The target was a bacterial protein containing a class 1 helix-hairpin-helix DNA-binding motif, with the sequence: MQWIKHLFAAALLSVSLLAGAAEPTDAKINLNTATAAELTQLNGIGKAKAEAIVLFRKQQGGFKSVDELTQIKGIGAAIVDKNRARLTLE

The starting design was a minibinder of 91 residues: HMIIRRIRRIMPILIRRMEELMRIIDIYNQRMNALYRRIKRARRGEGGVSPAELRRMERRLDELFEIDGRYFDEAFGLQKILWILIALANQ

A model of the two together, with the target as the first chain:
Amino acid sequence: MQWIKHLFAAALLSVSLLAGAAEPTDAKINLNTATAAELTQLNGIGKAKAEAIVLFRKQQGGFKSVDELTQIKGIGAAIVDKNRARLTLE
Amino acid sequence: HMIIRRIRRIMPILIRRMEELMRIIDIYNQRMNALYRRIKRARRGEGGVSPAELRRMERRLDELFEIDGRYFDEAFGLQKILWILIALANQ
Repeated sequence: MQWIKHLFAAALLSVSLLAGAAEPTDAKINLNTATAAELTQLNGIGKAKAEAIVLFRKQQGGFKSVDELTQIKGIGAAIVDKNRARLTLE
Repeated sequence: HMIIRRIRRIMPILIRRMEELMRIIDIYNQRMNALYRRIKRARRGEGGVSPAELRRMERRLDELFEIDGRYFDEAFGLQKILWILIALANQ
């Protein structure tokens, strides 16, 4: 059940998905601080993928690059590159 | 112990479904990546792709994102169920 453990690590009990009233503007989304709700603003990222990103971030100690998103199963180059202009690490 | 026996009976069924979902998600990721590469070439003016065709390709990519999202949602939900069952079986 190795791949299940990777998904379990990504799905560890999600914290609340409190939705802010964030405007879809030019503001970049910080991968290292964004809430799951903020992450759902990204193209191709729904609730489950946003939660997986938050869990991956927690377990890895943060993102060192935007491309590390591709280590999350279900997030590939197309999704990352589509959103790259909206993402920051700082 | 009767609960644990029932868990051990349904676990293989759920695990098999999870393995199927992971394969489906991989297939859609490959399709999305391939289409995205075609879109990038078209945006550079390669292949003589009209603006209307480029818009169709981008809409198709969004459709693939939606389909992939539904499979991912199912896999994520199933993972939570499996985690609960594993915890119960270890009692």

The site combined two helical stretches of the target, A48 to L55 and A77 to K82, with loops at N43 to G44 and K73 to G76. Alanines and glycines left room for a close approach to the backbone, and charged side chains lay among them. Helix 1 of the binder ran along target K73 to K82, while helix 2 reached from target N43 and I79 to E51 and A52. All structures and binding effects described here were computed, and only experiments could confirm them.

Each round made one or two substitutions in the parent, the best binder up to that point, and compared the result with it.

In the first round, F72L on helix 2 was predicted to bind far more weakly than the parent. The phenylalanine had rested against target A48, K49, A52 and G74, spanning a helix and a loop. The variant could not be placed reliably, so its contacts were unknown, but leucine was probably too small to cover that surface as the ring had.

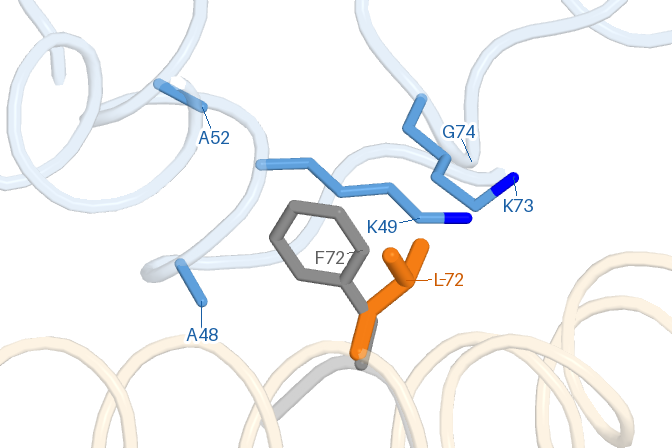
F72L is overlaid on the parent's pose, with the old side chain in gray, the new one in orange, and target A48, K49, A52, K73 and G74 in blue. These views use one predicted model apiece and draw its polar contacts as dashes; the text counts only contacts that most of the models share.

D26Y, on helix 1, underperformed in silico in round 2. The aspartate had formed a salt bridge with target K73, whereas tyrosine found no lasting partner. In this parent, the substitution appeared to give up a charge pair for nothing in return.

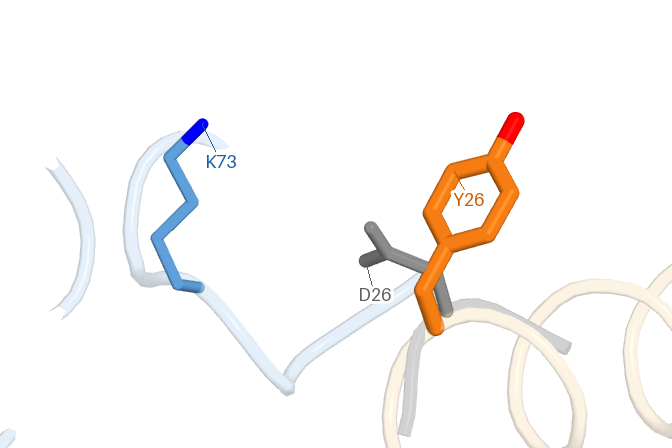
D26Y is shown beside target K73.

Round 3 combined K40M with F65I, and the pair was expected to hurt binding. K40 on helix 1 had only grazed target D81, but F65 on helix 2 had covered target N43, G44, A78 and I79. Loss of that broad ring contact was the likelier cause, although the variant gave no dependable model and neither substitution was tested alone.

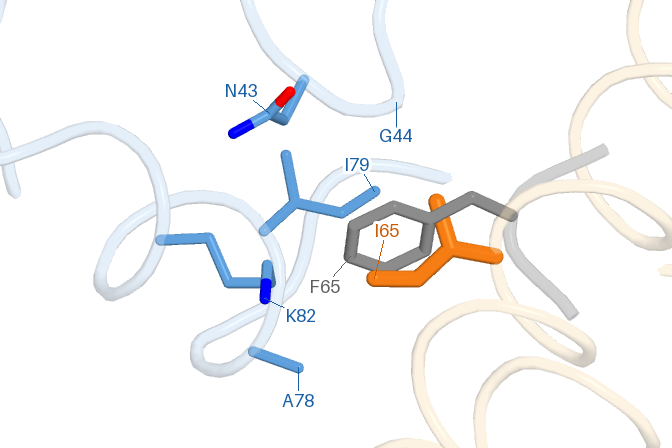
F65I appears among target N43, G44, A78, I79 and K82.

With E19I and F76I in round 4, predicted binding became much weaker. E19 on helix 1 had made no consistent contact, while F76 on helix 2 had lain against target A48, E51 and A52. A shorter, branched isoleucine may have failed to reach this helix, but the complex was too uncertain to show it, and E19I could have contributed.

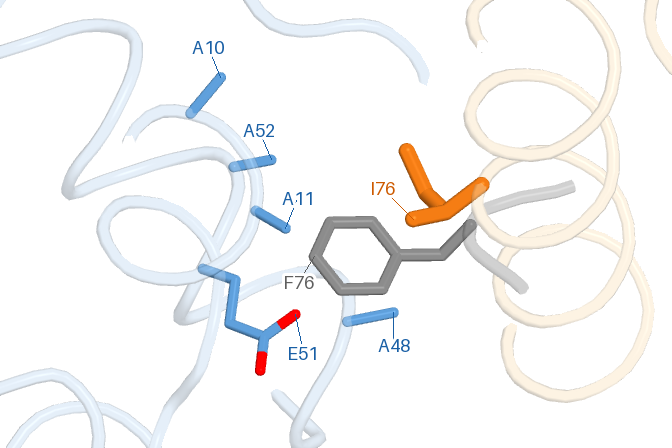
F76I is drawn with nearby target residues, including A48, E51 and A52.

Round 5 changed the same positions with E19H and F76Y, and this variant also underperformed in silico. Tyrosine kept the ring but added a hydroxyl, a group that is costly to bury without a hydrogen-bond partner. With no trustworthy binding geometry, that possibility could not be separated from an effect of the histidine.

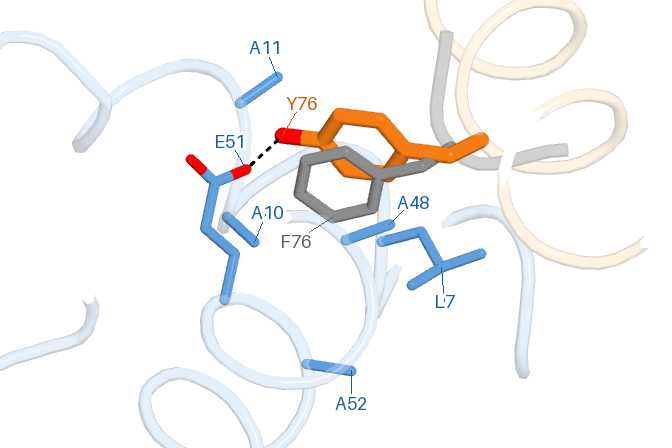
F76Y is shown with target L7, A10, A11, A48, E51 and A52.

I15V and Y36K, both on helix 1, were expected to hurt greatly in round 6. I15 had no regular partner on the target, whereas Y36 had leaned on target A78 and D81. A lysine might have paired with that aspartate, but it might also have been repelled by target K82 next door. The variant's placement was too doubtful to decide.

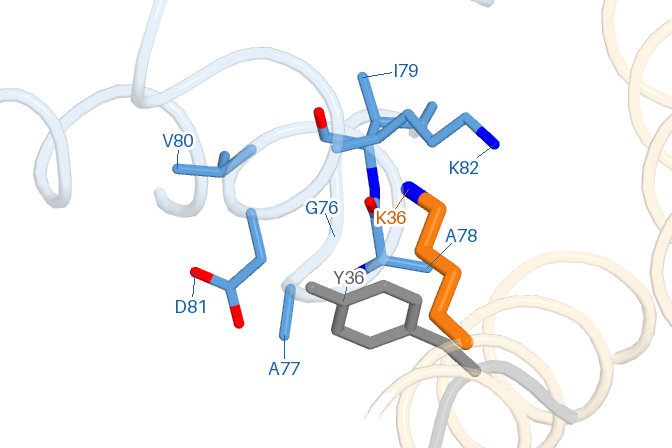
Y36K is overlaid on the parent's pose beside target G76 through K82.

In round 7, W83L left predicted binding about the same. Neither tryptophan nor leucine at this helix 2 position held a contact with the target, which suggested that the large ring contributed little. The parent was retained.

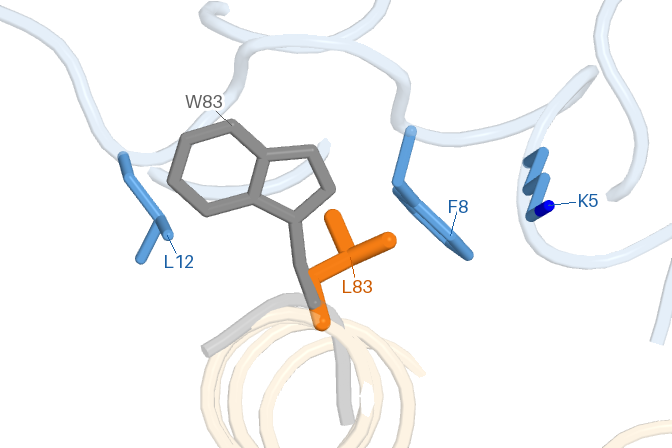
W83L is shown with target K5, F8 and L12.

I86V, in round 8, likewise made no appreciable difference in silico. This position lay farther along helix 2 and stayed outside the interface with either side chain, so trimming one carbon removed no contact. The starting design remained the parent.

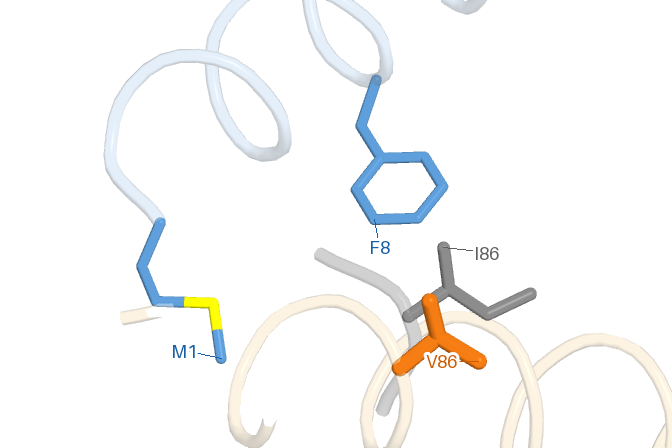
I86V appears with target M1 and F8.

Round 9 introduced D62Q and W83V, and the variant was predicted to bind more tightly. On helix 2, D62 had lacked a stable contact, while Q62 lightly brushed target N43 and K82. Position 83 stayed disengaged. The longer, neutral glutamine was a plausible contributor, but such faint contacts explained little, and neither substitution was isolated. Both passed into the new parent.

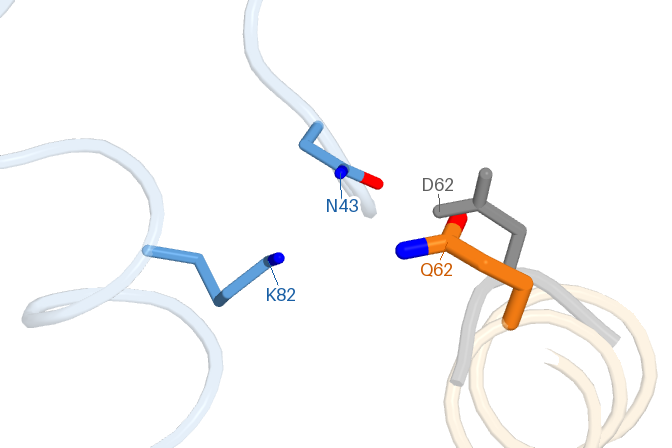
D62Q is shown near target N43 and K82.

M18I with F76W outperformed that parent in silico in round 10. On helix 1, I18 reached target W3, where methionine had made no regular contact. F76 had been touching target A48, E51 and L55; the tryptophan lay against target A48, E51 and A52 and also hydrogen-bonded to the glutamate. An indole offers both a broad face and an NH donor, which may have suited this mix of alanines and an acid, although M18I could have shared the credit. Both substitutions were carried forward.

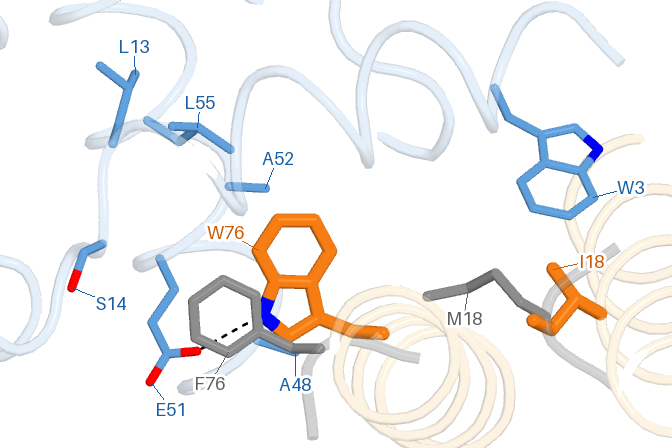
F76W and M18I are drawn with target residues including W3, A48, E51, A52 and L55.

Round 11 tried Y36K with W76Y, and much weaker binding was predicted. Y36 had been in contact with target A78, D81 and K82, and W76 had supplied both packing and the hydrogen bond to target E51. No reliable complex emerged. Lysine at 36 and tyrosine at 76 had each now appeared in two unfavorable pairs, which cast suspicion on both without separating their effects.

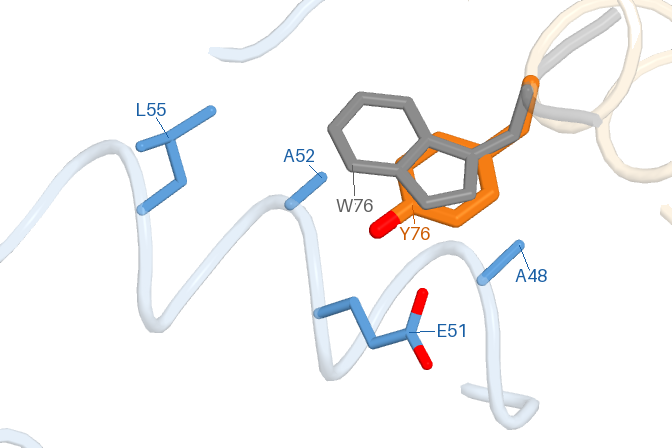
W76Y is overlaid on the parent's pose with target A48, E51, A52 and L55.

Q79Y, on helix 2, was expected to hurt in round 12. Glutamine had touched target L7, and tyrosine instead met target I4, F8 and L12. Elsewhere, binder M22 gained a contact with target L7, binder W76 reached target F8, and binder N29 hydrogen-bonded to the backbone of target G76. These gains did not explain the result, and they showed that a model with more contacts need not be a better design.

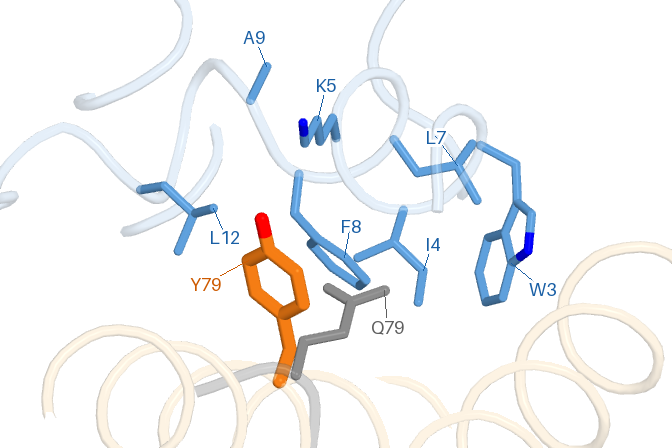
Q79Y is shown beside the target's N-terminal segment, including I4, L7, F8 and L12.

In round 13, M22Y alone was predicted to tighten binding. Both side chains lay against target K73, but an aromatic ring may have offered a better surface for the long lysine side chain. Along helix 1, I25 now met target G74, and binder N29 formed hydrogen bonds to the backbone of target G74 and G76. Such exposed glycine backbone is a natural partner for an amide. The salt bridge from binder D26 to target K73 disappeared, so it was evidently dispensable in this new arrangement. The variant became the parent.

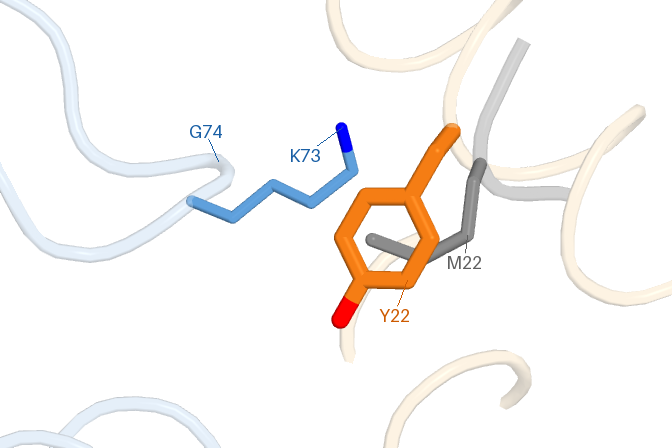
M22Y appears next to target K73 and G74.

Y36F and F72R together underperformed severely in silico in round 14. The first removed only a hydroxyl from the ring facing target A78, D81 and K82. The second replaced the ring against target A48, K49, A52 and G74 with a positive charge, close to a lysine. Although the variant could not be positioned with any certainty, the earlier F72L result pointed to F72R as the likelier cause.

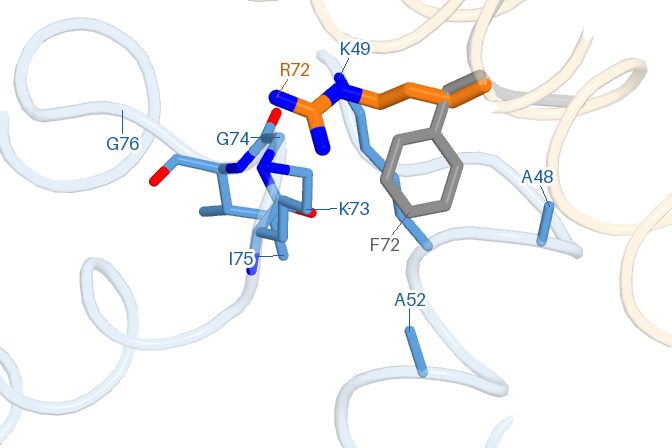
F72R is overlaid on the parent's pose among target A48, K49, A52 and K73 through G76.

Round 15 paired M32L with N33Y on helix 1, and predicted binding was essentially unchanged. M32 had contacted target I79, whereas leucine only skimmed target A78. Position 33 traded a hydrogen bond to the backbone of target A78 for packing against target A77. Binder Y22 gained a contact with target G74, but other interactions lapsed, including a salt bridge from binder E58 to target K82. Gains and losses may have cancelled, and neither substitution was kept.

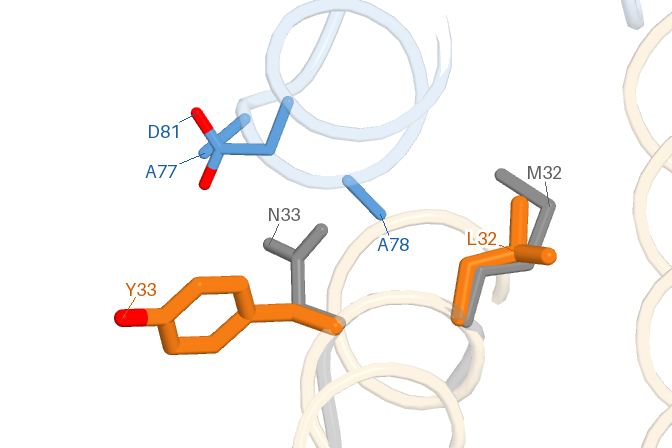
N33Y and M32L are shown with target A77, A78 and D81, with the parent overlaid on the variant's pose.

N33D with F65Y was expected to hurt a great deal in round 16. D33 hydrogen-bonded to the backbone of target A77 and A78, but binder Y65 kept only target G44 and I79 from a patch that had also included N43, A78 and K82. The binder shifted, and its I25 contact and N29 hydrogen bond with target G74 were lost. The added hydroxyl may have fitted poorly, though the new charge at position 33 could not be excluded as a cause.

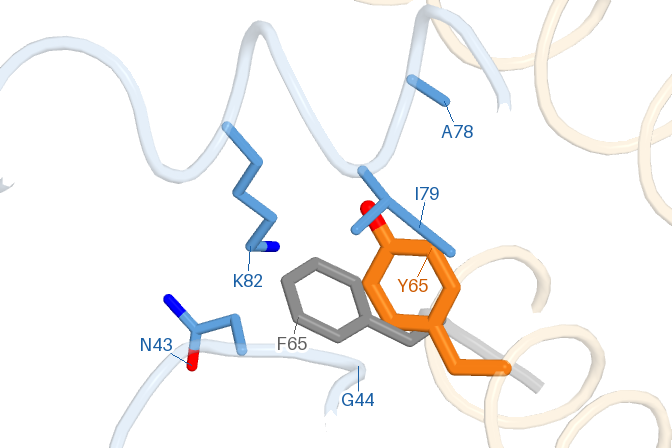
F65Y is drawn among target N43, G44, A78, I79 and K82.

In round 17, Y36S and Q62D performed about as well as the parent in silico. Serine retained only the contact with target A78, and aspartate lost the hydrogen bond that Q62 had by then formed with target N43, merely grazing target K82. The binder moved, and its K40 formed a salt bridge with target D81, perhaps in compensation. Neither Y36 nor Q62 therefore seemed indispensable, but the parent was retained.

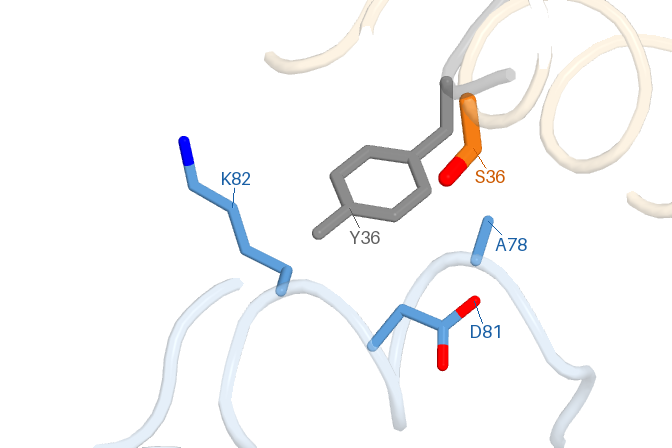
Y36S is shown beside target A78, D81 and K82.

Round 18 combined N29F with F72Q, and the variant was predicted to bind far more weakly. Phenylalanine could not supply the side-chain hydrogen bonds that N29 had made to the backbone of target G74 and G76, and glutamine put a polar group where a ring had covered target A48, K49, A52 and G74. Either loss might have been enough, and no credible arrangement of the complex was found.

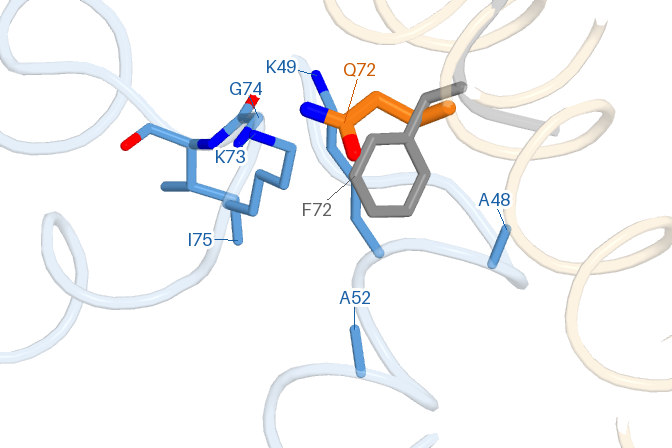
F72Q is overlaid on the parent's pose with target A48, K49, A52 and K73 through I75.

The best design overall came from round 13. It carried M18I, M22Y, D62Q, F76W and W83V, and it far outperformed the starting design in silico. Its sequence was: HMIIRRIRRIMPILIRRIEELYRIIDIYNQRMNALYRRIKRARRGEGGVSPAELRRMERRLQELFEIDGRYFDEAWGLQKILVILIALANQ

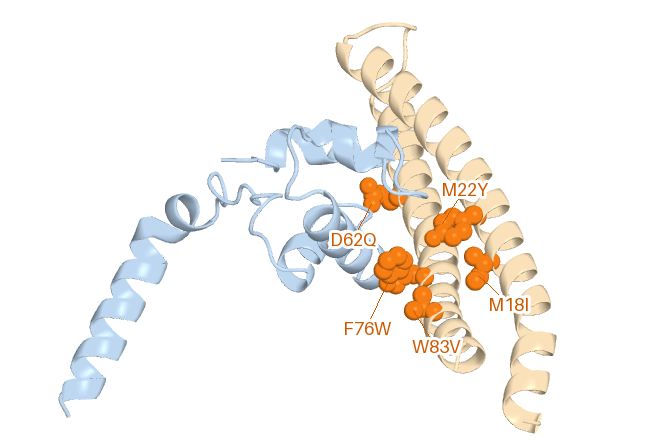
The whole final complex is shown with the target in pale blue, the binder in pale orange, and the side chains that differ from the start as orange spheres.

Taken together, the predictions favored a row of aromatic side chains on binder helix 2, laid over the target's alanines and glycines. In the confidently modelled final complex, F65 covered target N43, G44, A78, I79 and K82; F72 spanned target A48, K49, A52 and G74; and W76 lay on target A48, A52 and L55 while hydrogen-bonding to E51. On helix 1, they favored tyrosine at 22 against target K73, with asparagines at 29 and 33 bonded to the target backbone and nonpolar I25 and M32 alongside. Complementary charges bordered these contacts, pairing binder E58, D68 and K80 with target K82, K49 and E51, respectively, although those binder positions were never varied.

The predictions argued most directly against replacing binder F72, where smaller, charged and polar residues all accompanied large losses. Tyrosine at 26 or 79 was also unfavorable on its own. Evidence from paired substitutions, and thus less certain, weighed against isoleucine or tyrosine at 65 and 76, lysine at 36 and phenylalanine at 29. Smaller side chains were tolerated at 83 and 86, away from the main interface, and in one pairing at 36.